# Designing a minibinder against ZapA

The site on the cell division protein ZapA poses two chemical problems at once. It offers a strand whose backbone can accept a hydrogen-bonding partner, and beside it a largely hydrophobic helical surface. A 65-residue binder must meet both with one fold.

Target sequence: MNKVRVTILGKEYVLKTPEKEEYVVGLARTIDRTIREIMKADETLSITSACILASLDAFDAKTKMETDVDNLRFQLKDYINDAMQANNKADELEKRVEQLEDEKKDLENQLSLYTLKAKLDDAAEA

Starting binder: SSRRDRERFARFLEELRESSGDDGSIDVDVDVFEGDEEEVLEEMANADPEEAIGILLALYIMLRQ

Predicted structure:
């Protein structure tokens, strides 16, 4: 646990958190900026109201991020299925190549025997 | 759960109120903060401005996890 001291809108806050100090300082800066921007856009807003609006934005961002994670999870599942299908096709093609290599070797052996027979037949006529 | 989150949030708010004013700074303990959205907004609406900022900071830390 870390004790982190930050300043937001001129007031100091001390936090006890497992998060890194640089994260907390950055969040404090973001909050300071966000509240100032909200109140600048609508000068009738109190600080508390600006905090409520910032909280709603944070909740909305969390919901959208959860949706994005679900979409990425579906895409990953699709990519895994595609990879499995491609791997299966590669396995089948490897088997076909091995079969064709065996057939080629058999034909090469048959050709060698035929050539030898032809040479033996020619020598016998001589 | 939402019940456990409400209890942790209530304890956080009580600690925040008790800690403020000792040295002019506001103590925020986010370790136990797992707020329900509705409860966070309700507590923020009832808070003074300095407490509301502390609640928002705790919320940002918890949502970033």
């Amino acid at each position: 646990m870390n004790k982190v001291r930050v300043t937001i809108l001129g007031k100091e806050y001390v936090l006890k958190t497992p998060e890194k100090e640089e994260y907390v300082v950055g969040l404090a800066r973001t909050i300071d900026r966000t509240i100032r921007e909200i109140m600048k856009a609508d000068e009738t807003l109190s600080i508390t109201s600006a905090c409520i609006l910032a909280s709603l934005d944070a909740f909305d961002a969390k919901t959208k991020m959860e949706t994005d994670v679900d979409n990425l999870r579906f895409q990953l599942k699709d990519y895994i299925n595609d990879a499995m299908q491609a791997n299966n096709k590669a396995d089948e093609l490897e088997k076909r190549v091995e079969q064709l290599e065996d057939e080629k070797k058999d034909l090469e052996n048959q050709l060698s025997l035929y050539t030898l027979k032809a040479k033996l037949d020619d020598a016998a006529e001589a | 759960s939402s019940r456990r989150d409400r209890e942790r949030f209530a304890r956080f708010l009580e600690e925040l109120r008790e800690s403020s004013g000792d040295d002019g700074s506001i103590d925020v303990d986010v370790d136990v903060f797992e707020g329900d959205e509705e409860e966070v907004l309700e507590e923020m609406a009832n808070a003074d401005p300095e407490e509301a900022i502390g609640i928002l900071l705790a919320l940002y830390i918890m949502l970033r996890q």

At the start, the binder's strand pairs with target Glu12 and Val14. Its third helix lies across target Ile8, Leu15, Leu27, Ile31 and their neighbours, while its second helix meets the stretch from target Cys51 to Phe59.

All structures and effects on binding here are computed, not measured. Each trial mutates the binder and is compared with the baseline, the best design so far. Mutations carry forward only when the baseline changes.

## Trial 1: Met44Trp/Ala45Leu

Met44Trp/Ala45Leu is predicted to be deleterious. In the binder's second helix, Met44 rests on target Cys51, Ile52 and Ser55, while Ala45 only grazes the target. The variant cannot be placed reliably. Enlarging both side chains may crowd the meeting helices.

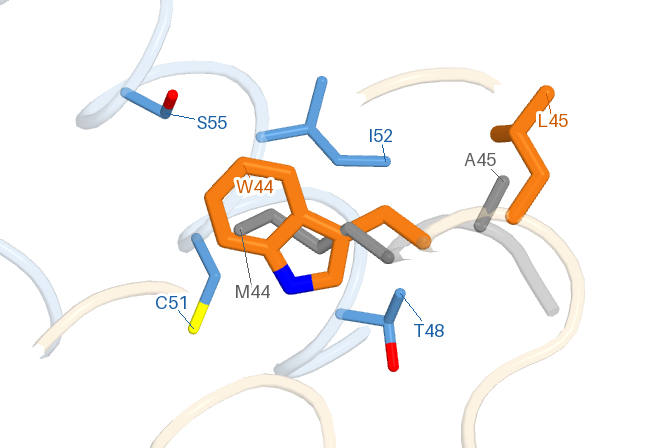
Met44Trp/Ala45Leu near target Thr48, Cys51, Ile52 and Ser55, with old side chains gray, new ones orange and target residues blue. These views use one predicted model apiece and draw its polar contacts as dashes; the text counts only contacts that most of the models share.

## Trial 2: Asp29Trp/Ala52Met

With Asp29Trp/Ala52Met, the modelled interaction gets weaker. Binder Asp29, on the strand, has no consistent partner, whereas Ala52 in the third helix sits against target Thr48 and Cys51. Methionine may be too long for that space, but the variant's position is too uncertain to tell.

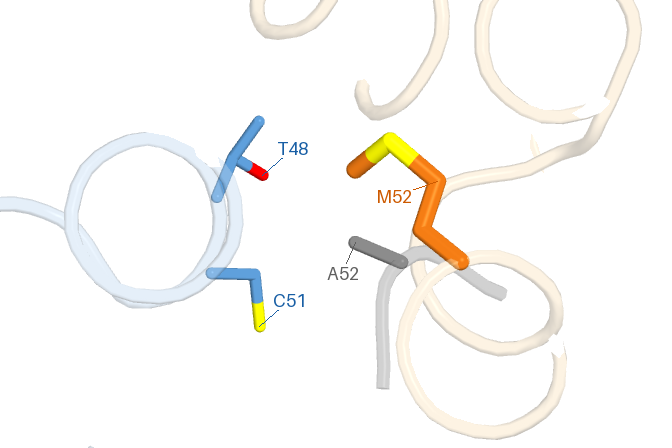
Ala52Met beside target Thr48 and Cys51.

## Trial 3: Ser25Asp/Leu57Gln

Ser25Asp/Leu57Gln is predicted to bind far worse, and no dependable complex emerges. Binder Ser25 lies in a loop against target Glu12, which could repel an aspartate. Binder Leu57 nestles among target Ile8, Leu15 and Ile31, where glutamine's amide would probably lack hydrogen-bond partners.

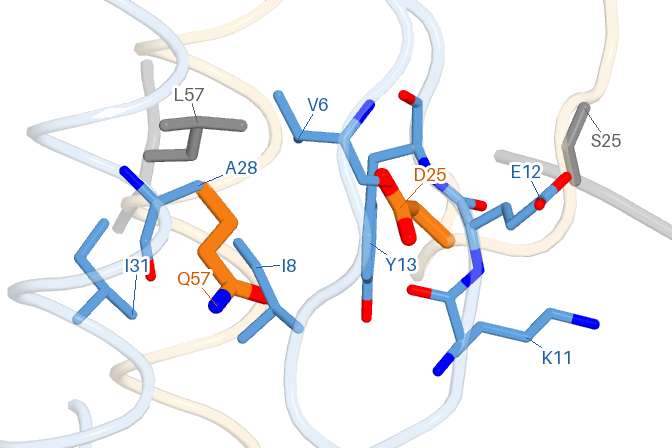
Ser25Asp/Leu57Gln, laid onto the earlier design's pose, near target Ile8, Glu12, Tyr13 and Ile31.

## Trial 4: Ile53Val/Ile61Phe

Ile53Val/Ile61Phe outperforms the baseline in silico by a wide margin and replaces it. Both positions are in the binder's third helix. Ile61 touches only target Leu15, but Phe61 also reaches Thr17, Glu19, Tyr23, Val24 and Leu27. Val53 keeps target Ile8 and Tyr13 while giving up Leu9, Ile35 and Ile47.

The strand pairing also extends, with binder Val30 bonding to the backbone of target Lys16. The ring plausibly fills space that isoleucine leaves empty, although the two mutations are not tested separately.

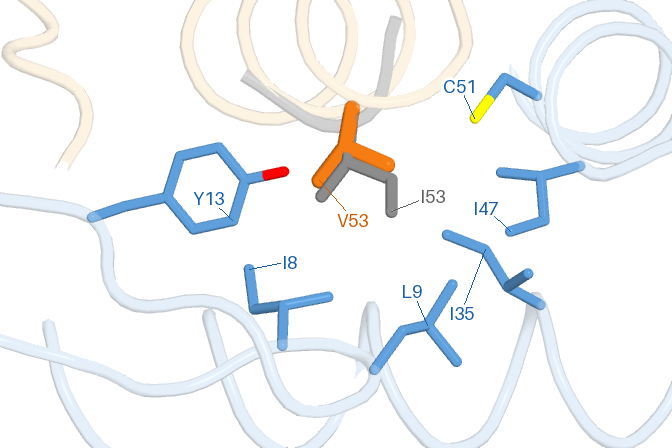
Ile53Val among target Ile8, Leu9, Tyr13, Ile35 and Ile47.

## Trial 5: Val28Asp/Asp36Phe

Val28Asp/Asp36Phe underperforms in silico. Binder Val28 makes backbone hydrogen bonds to target Val14 and Lys16, and Asp28 loses them. In a binder loop, Phe36 loses Asp36's faint contact with target Phe59. Binder Arg6 now meets target Asn87 and Ala90, suggesting a shifted binder, perhaps because aspartate suits strands poorly.

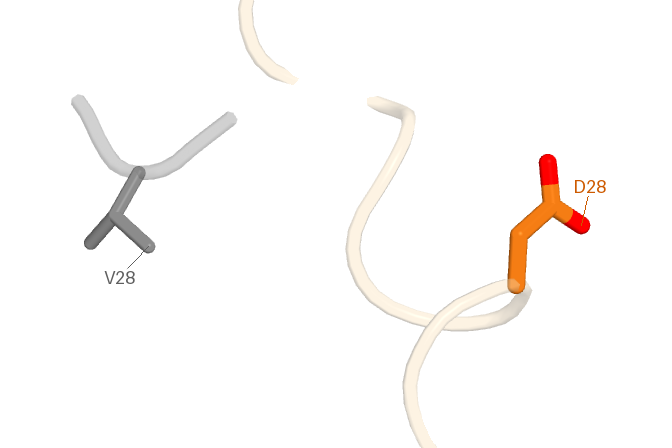
Val28Asp, with the old binder laid onto the new pose and no target residue close enough to draw.

## Trial 6: Val28Met/Leu56Ile

The modelled interaction gets much weaker with Val28Met/Leu56Ile, leaving no trustworthy pose. Binder Val28 belongs to the paired strand, and Leu56 fits among target Ile31, Ile35, Cys51, Ala54 and Ser55. Both replacements are hydrophobic, so shape is the likelier problem: methionine lacks valine's strand-friendly branch, and isoleucine moves bulk toward the helix backbone.

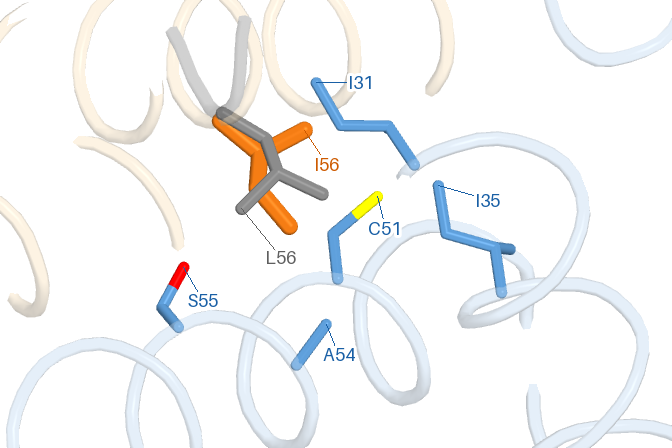
Leu56Ile among target Ile31, Ile35, Cys51, Ala54 and Ser55.

## Trial 7: Asp48Ser/Tyr60Val

Asp48Ser/Tyr60Val is predicted to be beneficial and becomes the baseline. In the binder's third helix, Val60 retains Tyr60's contacts with target Leu27 and Ile31 but lets go of Ala58. Loop residue 48 only brushes target Thr48, before and after. Binder Glu50 also loses a salt bridge to target Lys11, so the contacts do not explain the gain.

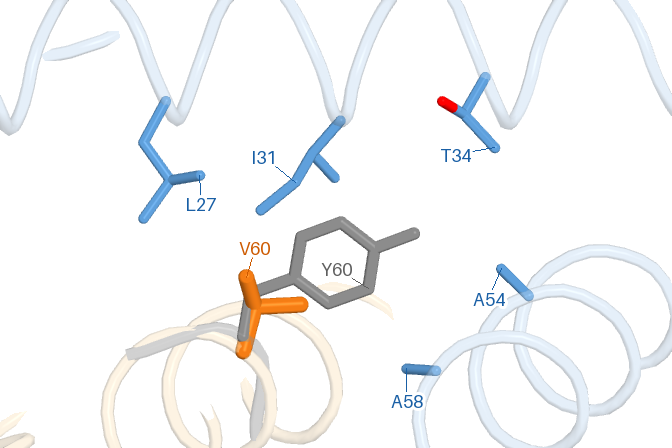
Tyr60Val near target Leu27, Ile31 and Ala58.

## Trial 8: Asp29Tyr/Asp36Val/Val40Trp

Asp29Tyr/Asp36Val/Val40Trp is predicted to be strongly deleterious. Binder Asp29 by now forms a salt bridge with target Lys16, which tyrosine can touch but cannot match in charge. Neither Val36 nor Trp40 keeps its predecessor's contact with target Phe59, and binder Val30 loses its backbone bond. Both strand and second helix appear disturbed.

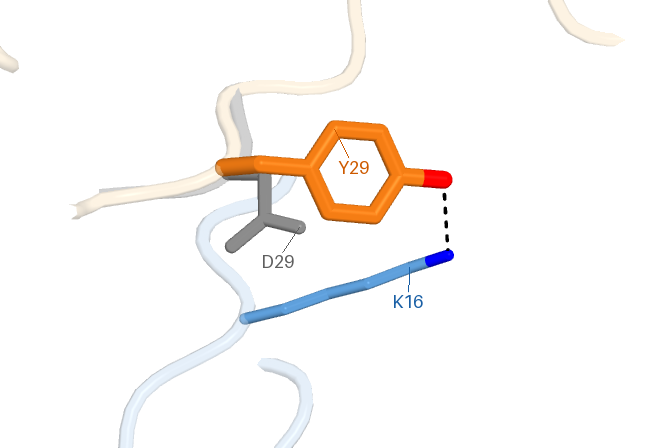
Asp29Tyr beside target Lys16.

## Trial 9: Ser25Pro/Leu57Ile/Arg64Leu

Ser25Pro/Leu57Ile/Arg64Leu is predicted to bind better, and all three mutations enter the baseline. Binder Pro25 adds target Val14 to the existing Glu12 contact, and its ring may stiffen the approach to the strand. Binder Ile57 keeps target Ile8, Tyr13 and Leu15 but releases Ile31. Binder Leu64 replaces a charged side chain against target Leu27 with a hydrophobic one. Any of these could contribute.

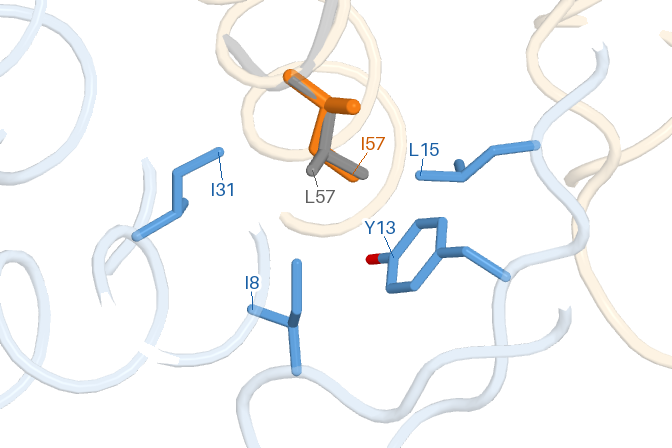
Leu57Ile among target Ile8, Tyr13, Leu15 and Ile31.

## Trial 10: Val30Ala/Leu59Asn

In silico, Val30Ala/Leu59Asn underperforms badly. Just past the binder's strand, Ala30 keeps the backbone bond to target Lys16 but loses valine's contact with Thr17. In the third helix, Asn59 still meets target Phe59 but no longer Ser55. Lost nonpolar surface is a likely cost, and asparagine also tends to destabilize helices.

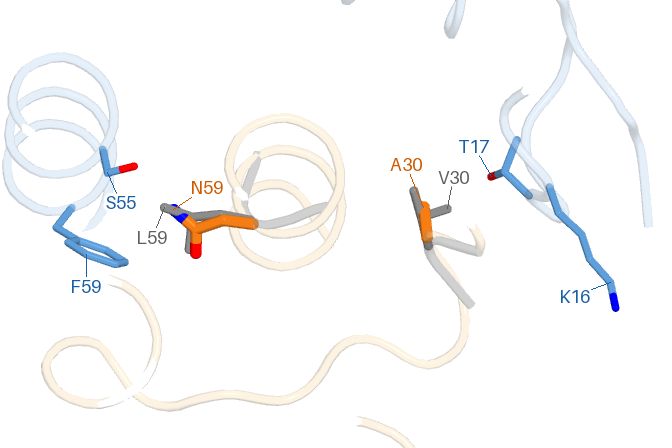
Val30Ala/Leu59Asn near target Lys16, Thr17, Ser55 and Phe59.

## Trial 11: Ile26Val/Asp31Thr/Met44Leu

Ile26Val/Asp31Thr/Met44Leu is predicted to be neutral, so the baseline stays. Binder Val26 preserves isoleucine's backbone pairing and its contacts with target Lys11 and Tyr13, and Thr31 still touches target Met1. Binder Leu44 keeps only target Ile52, suggesting that methionine's reach to Cys51 and Ser55 is dispensable.

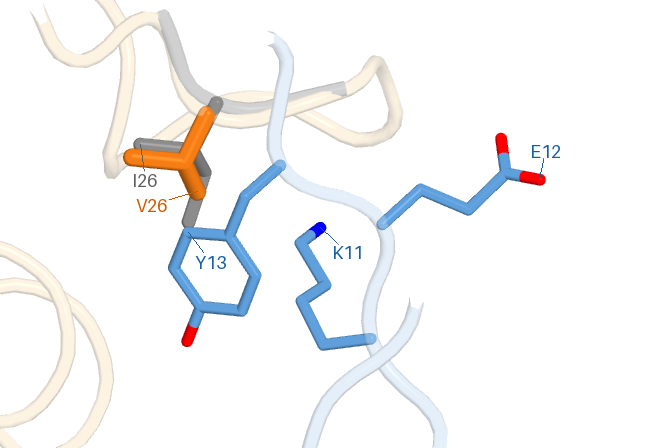
Ile26Val beside target Lys11, Glu12 and Tyr13.

## Trial 12: Pro25Asn/Asp31Pro/Ala47Ile

Pro25Asn/Asp31Pro/Ala47Ile makes the modelled interaction far weaker. All three are binder loop positions: Pro25 lies on target Glu12 and Val14, Asp31 touches Met1, and Ala47 forms a backbone hydrogen bond with Thr48. Removing one proline and adding another may distort both ends of the strand, but no credible pose is available to check.

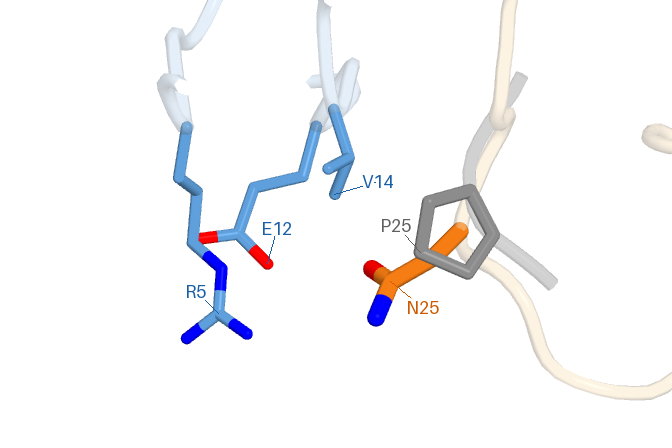
Pro25Asn near target Arg5, Glu12 and Val14.

## Trial 13: Ile26Tyr/Asp29Asn/Glu37Leu

Ile26Tyr/Asp29Asn/Glu37Leu is predicted to bind worse. Binder Tyr26 keeps the backbone pairing and target Tyr13 but loses Lys11. Binder Leu37 meets target Phe59, as glutamate does. Binder Asn29 resembles aspartate in shape but cannot form the salt bridge to target Lys16, a loss shared with Tyr29 that hints the charge is useful.

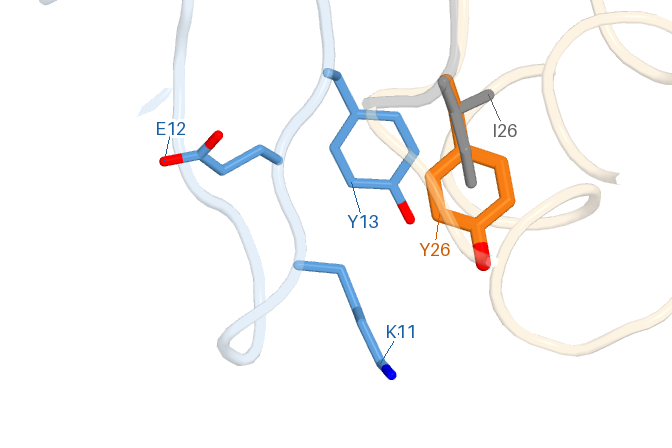
Ile26Tyr beside target Lys11, Glu12 and Tyr13.

## Trial 14: Glu34Asp/Glu43Ala

With Glu34Asp/Glu43Ala, the modelled interaction is essentially unchanged, and the baseline stands. Neither binder position, one in a loop and one in the second helix, contacts the target consistently before or after, which probably explains the tolerance.

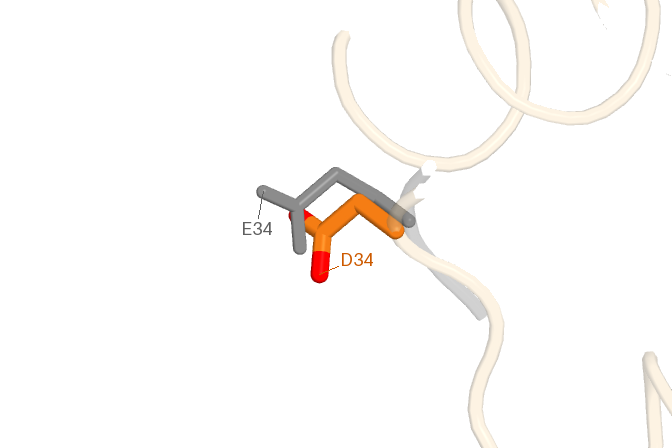
Glu34Asp, with no target residue close enough to draw.

## Trial 15: Ile26Gln/Val28Asp

Ile26Gln/Val28Asp is predicted to be highly deleterious, and the binder finds no well-defined position. Binder Ile26 and Val28 supply much of the backbone pairing while resting on target Tyr13 and Leu15, respectively. Polar replacements probably sacrifice both that packing and the strand preference of β-branched side chains.

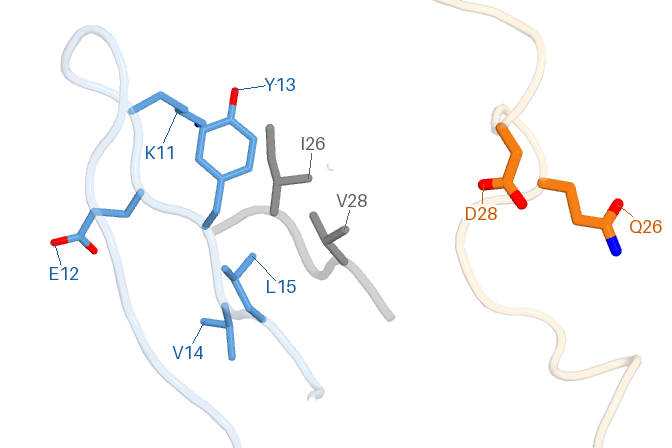
Ile26Gln/Val28Asp, laid onto the earlier design's pose, along target Lys11 to Leu15.

## Trial 16: Ile57Leu/Phe61Ile

Ile57Leu/Phe61Ile, which restores two starting residues, is predicted to bind much worse. Binder Leu57 trades target Tyr13 for Ile31. Binder Ile61 only skims target Leu15, Val24 and Leu27, where the ring sits firmly. Because Leu57 is present in the improved designs of trials 4 and 7, losing phenylalanine is the likelier cause.

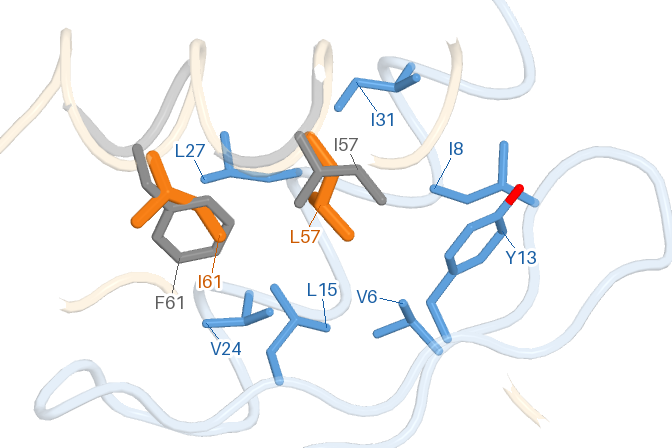
Ile57Leu/Phe61Ile among target Ile8, Tyr13, Leu15, Val24, Leu27 and Ile31.

## Trial 17: Asp5Phe/Pro25Ser/Val60Phe

Asp5Phe/Pro25Ser/Val60Phe underperforms heavily in silico. Binder position 5, in the first helix, stays clear of the target, and Ser25 loses proline's contact with target Val14. Binder Phe60 reaches the same target Leu27 and Ile31 as valine, so its bulk brings no new partners. Together with trial 7, this suggests that a compact residue suits position 60.

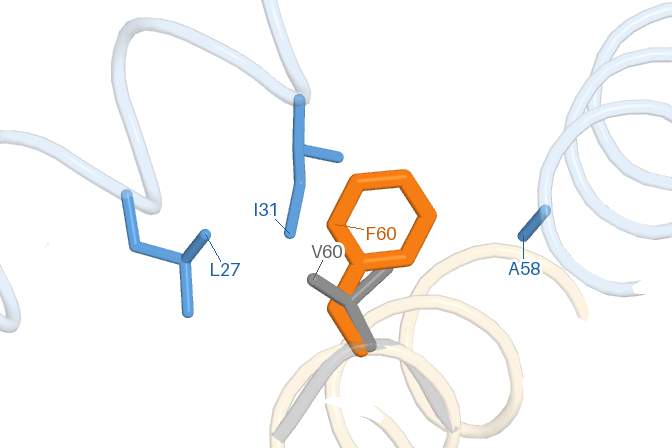
Val60Phe near target Leu27, Ile31 and Ala58.

## Trial 18: Asp27Met/Gly54Phe

The modelled interaction weakens sharply with Asp27Met/Gly54Phe. Contacts at both positions grow: Met27 on the binder's strand meets target Lys3 and Val14, and Phe54 in the third helix presses on target Tyr13. However, binder Glu50 loses its hydrogen bond to Tyr13, and binder Leu56 leaves target Ser55. The added bulk may push the helix out of place.

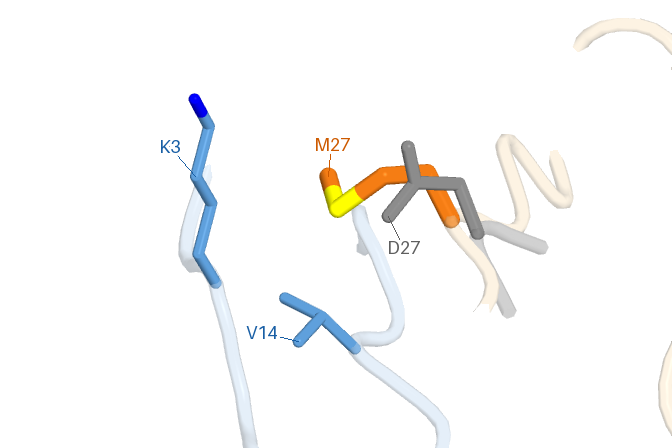
Asp27Met beside target Lys3 and Val14.

## Trial 19: Glu37Gly/Leu41Ile/Val53Ser

Glu37Gly/Leu41Ile/Val53Ser is predicted to bind far worse. In the binder's second helix, Gly37 abandons target Phe59 and may loosen the fold, while Ile41 keeps leucine's contact with target Leu56. Binder Ser53 retains target Tyr13 but loses Ile8, and its hydroxyl probably suits this hydrophobic spot poorly.

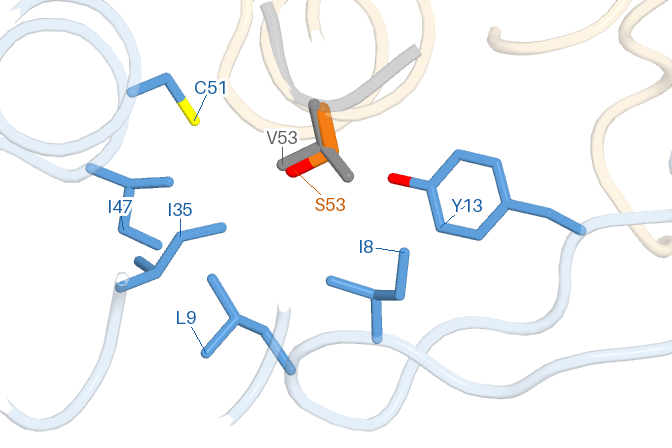
Val53Ser among target Ile8, Leu9, Tyr13, Ile35 and Ile47.

## The final design

The best design comes from trial 9 and carries Ser25Pro/Asp48Ser/Ile53Val/Leu57Ile/Tyr60Val/Ile61Phe/Arg64Leu. Its interface is modelled with confidence, and it is predicted to bind far better than the start.

Final binder: SSRRDRERFARFLEELRESSGDDGPIDVDVDVFEGDEEEVLEEMANASPEEAVGILIALVFMLLQ

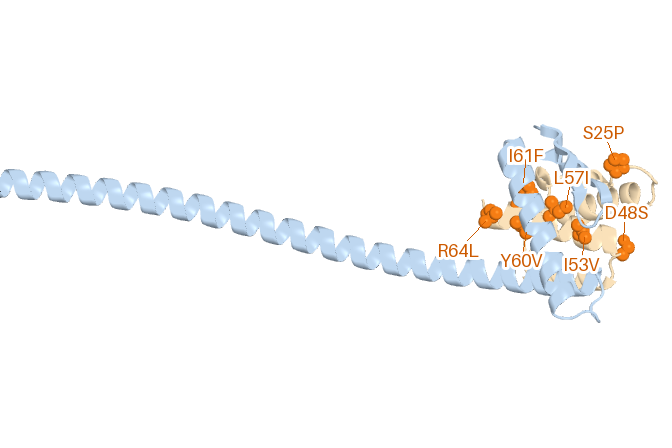
The whole final complex, with the target pale blue, the binder pale orange and side chains that differ from the start as orange spheres.

## What this target wants from a binder

Because every trial combines mutations, single-position preferences remain inferences. The predictions favor a binder strand paired with target Glu12, Val14 and Lys16. It suits β-branched hydrophobic residues at binder positions 26, 28 and 30, proline at 25, and aspartate at 29 facing target Lys16.

On the binder's third helix, they favor phenylalanine at 61, reaching target Leu15, Val24 and Leu27. Smaller nonpolar residues complete that face: Ala52, Val53, Leu56, Ile57, Leu59, Val60 and Leu64. The second helix covers target Ile52, Leu56 and Phe59 with medium-sized side chains, and either methionine or leucine appears acceptable at binder position 44.

The predictions disfavor polar replacements at binder positions 26, 28, 53, 57 and 59, and extra bulk at 40, 44, 52, 54 and 60. A large side chain seems to help only where the target leaves room for it.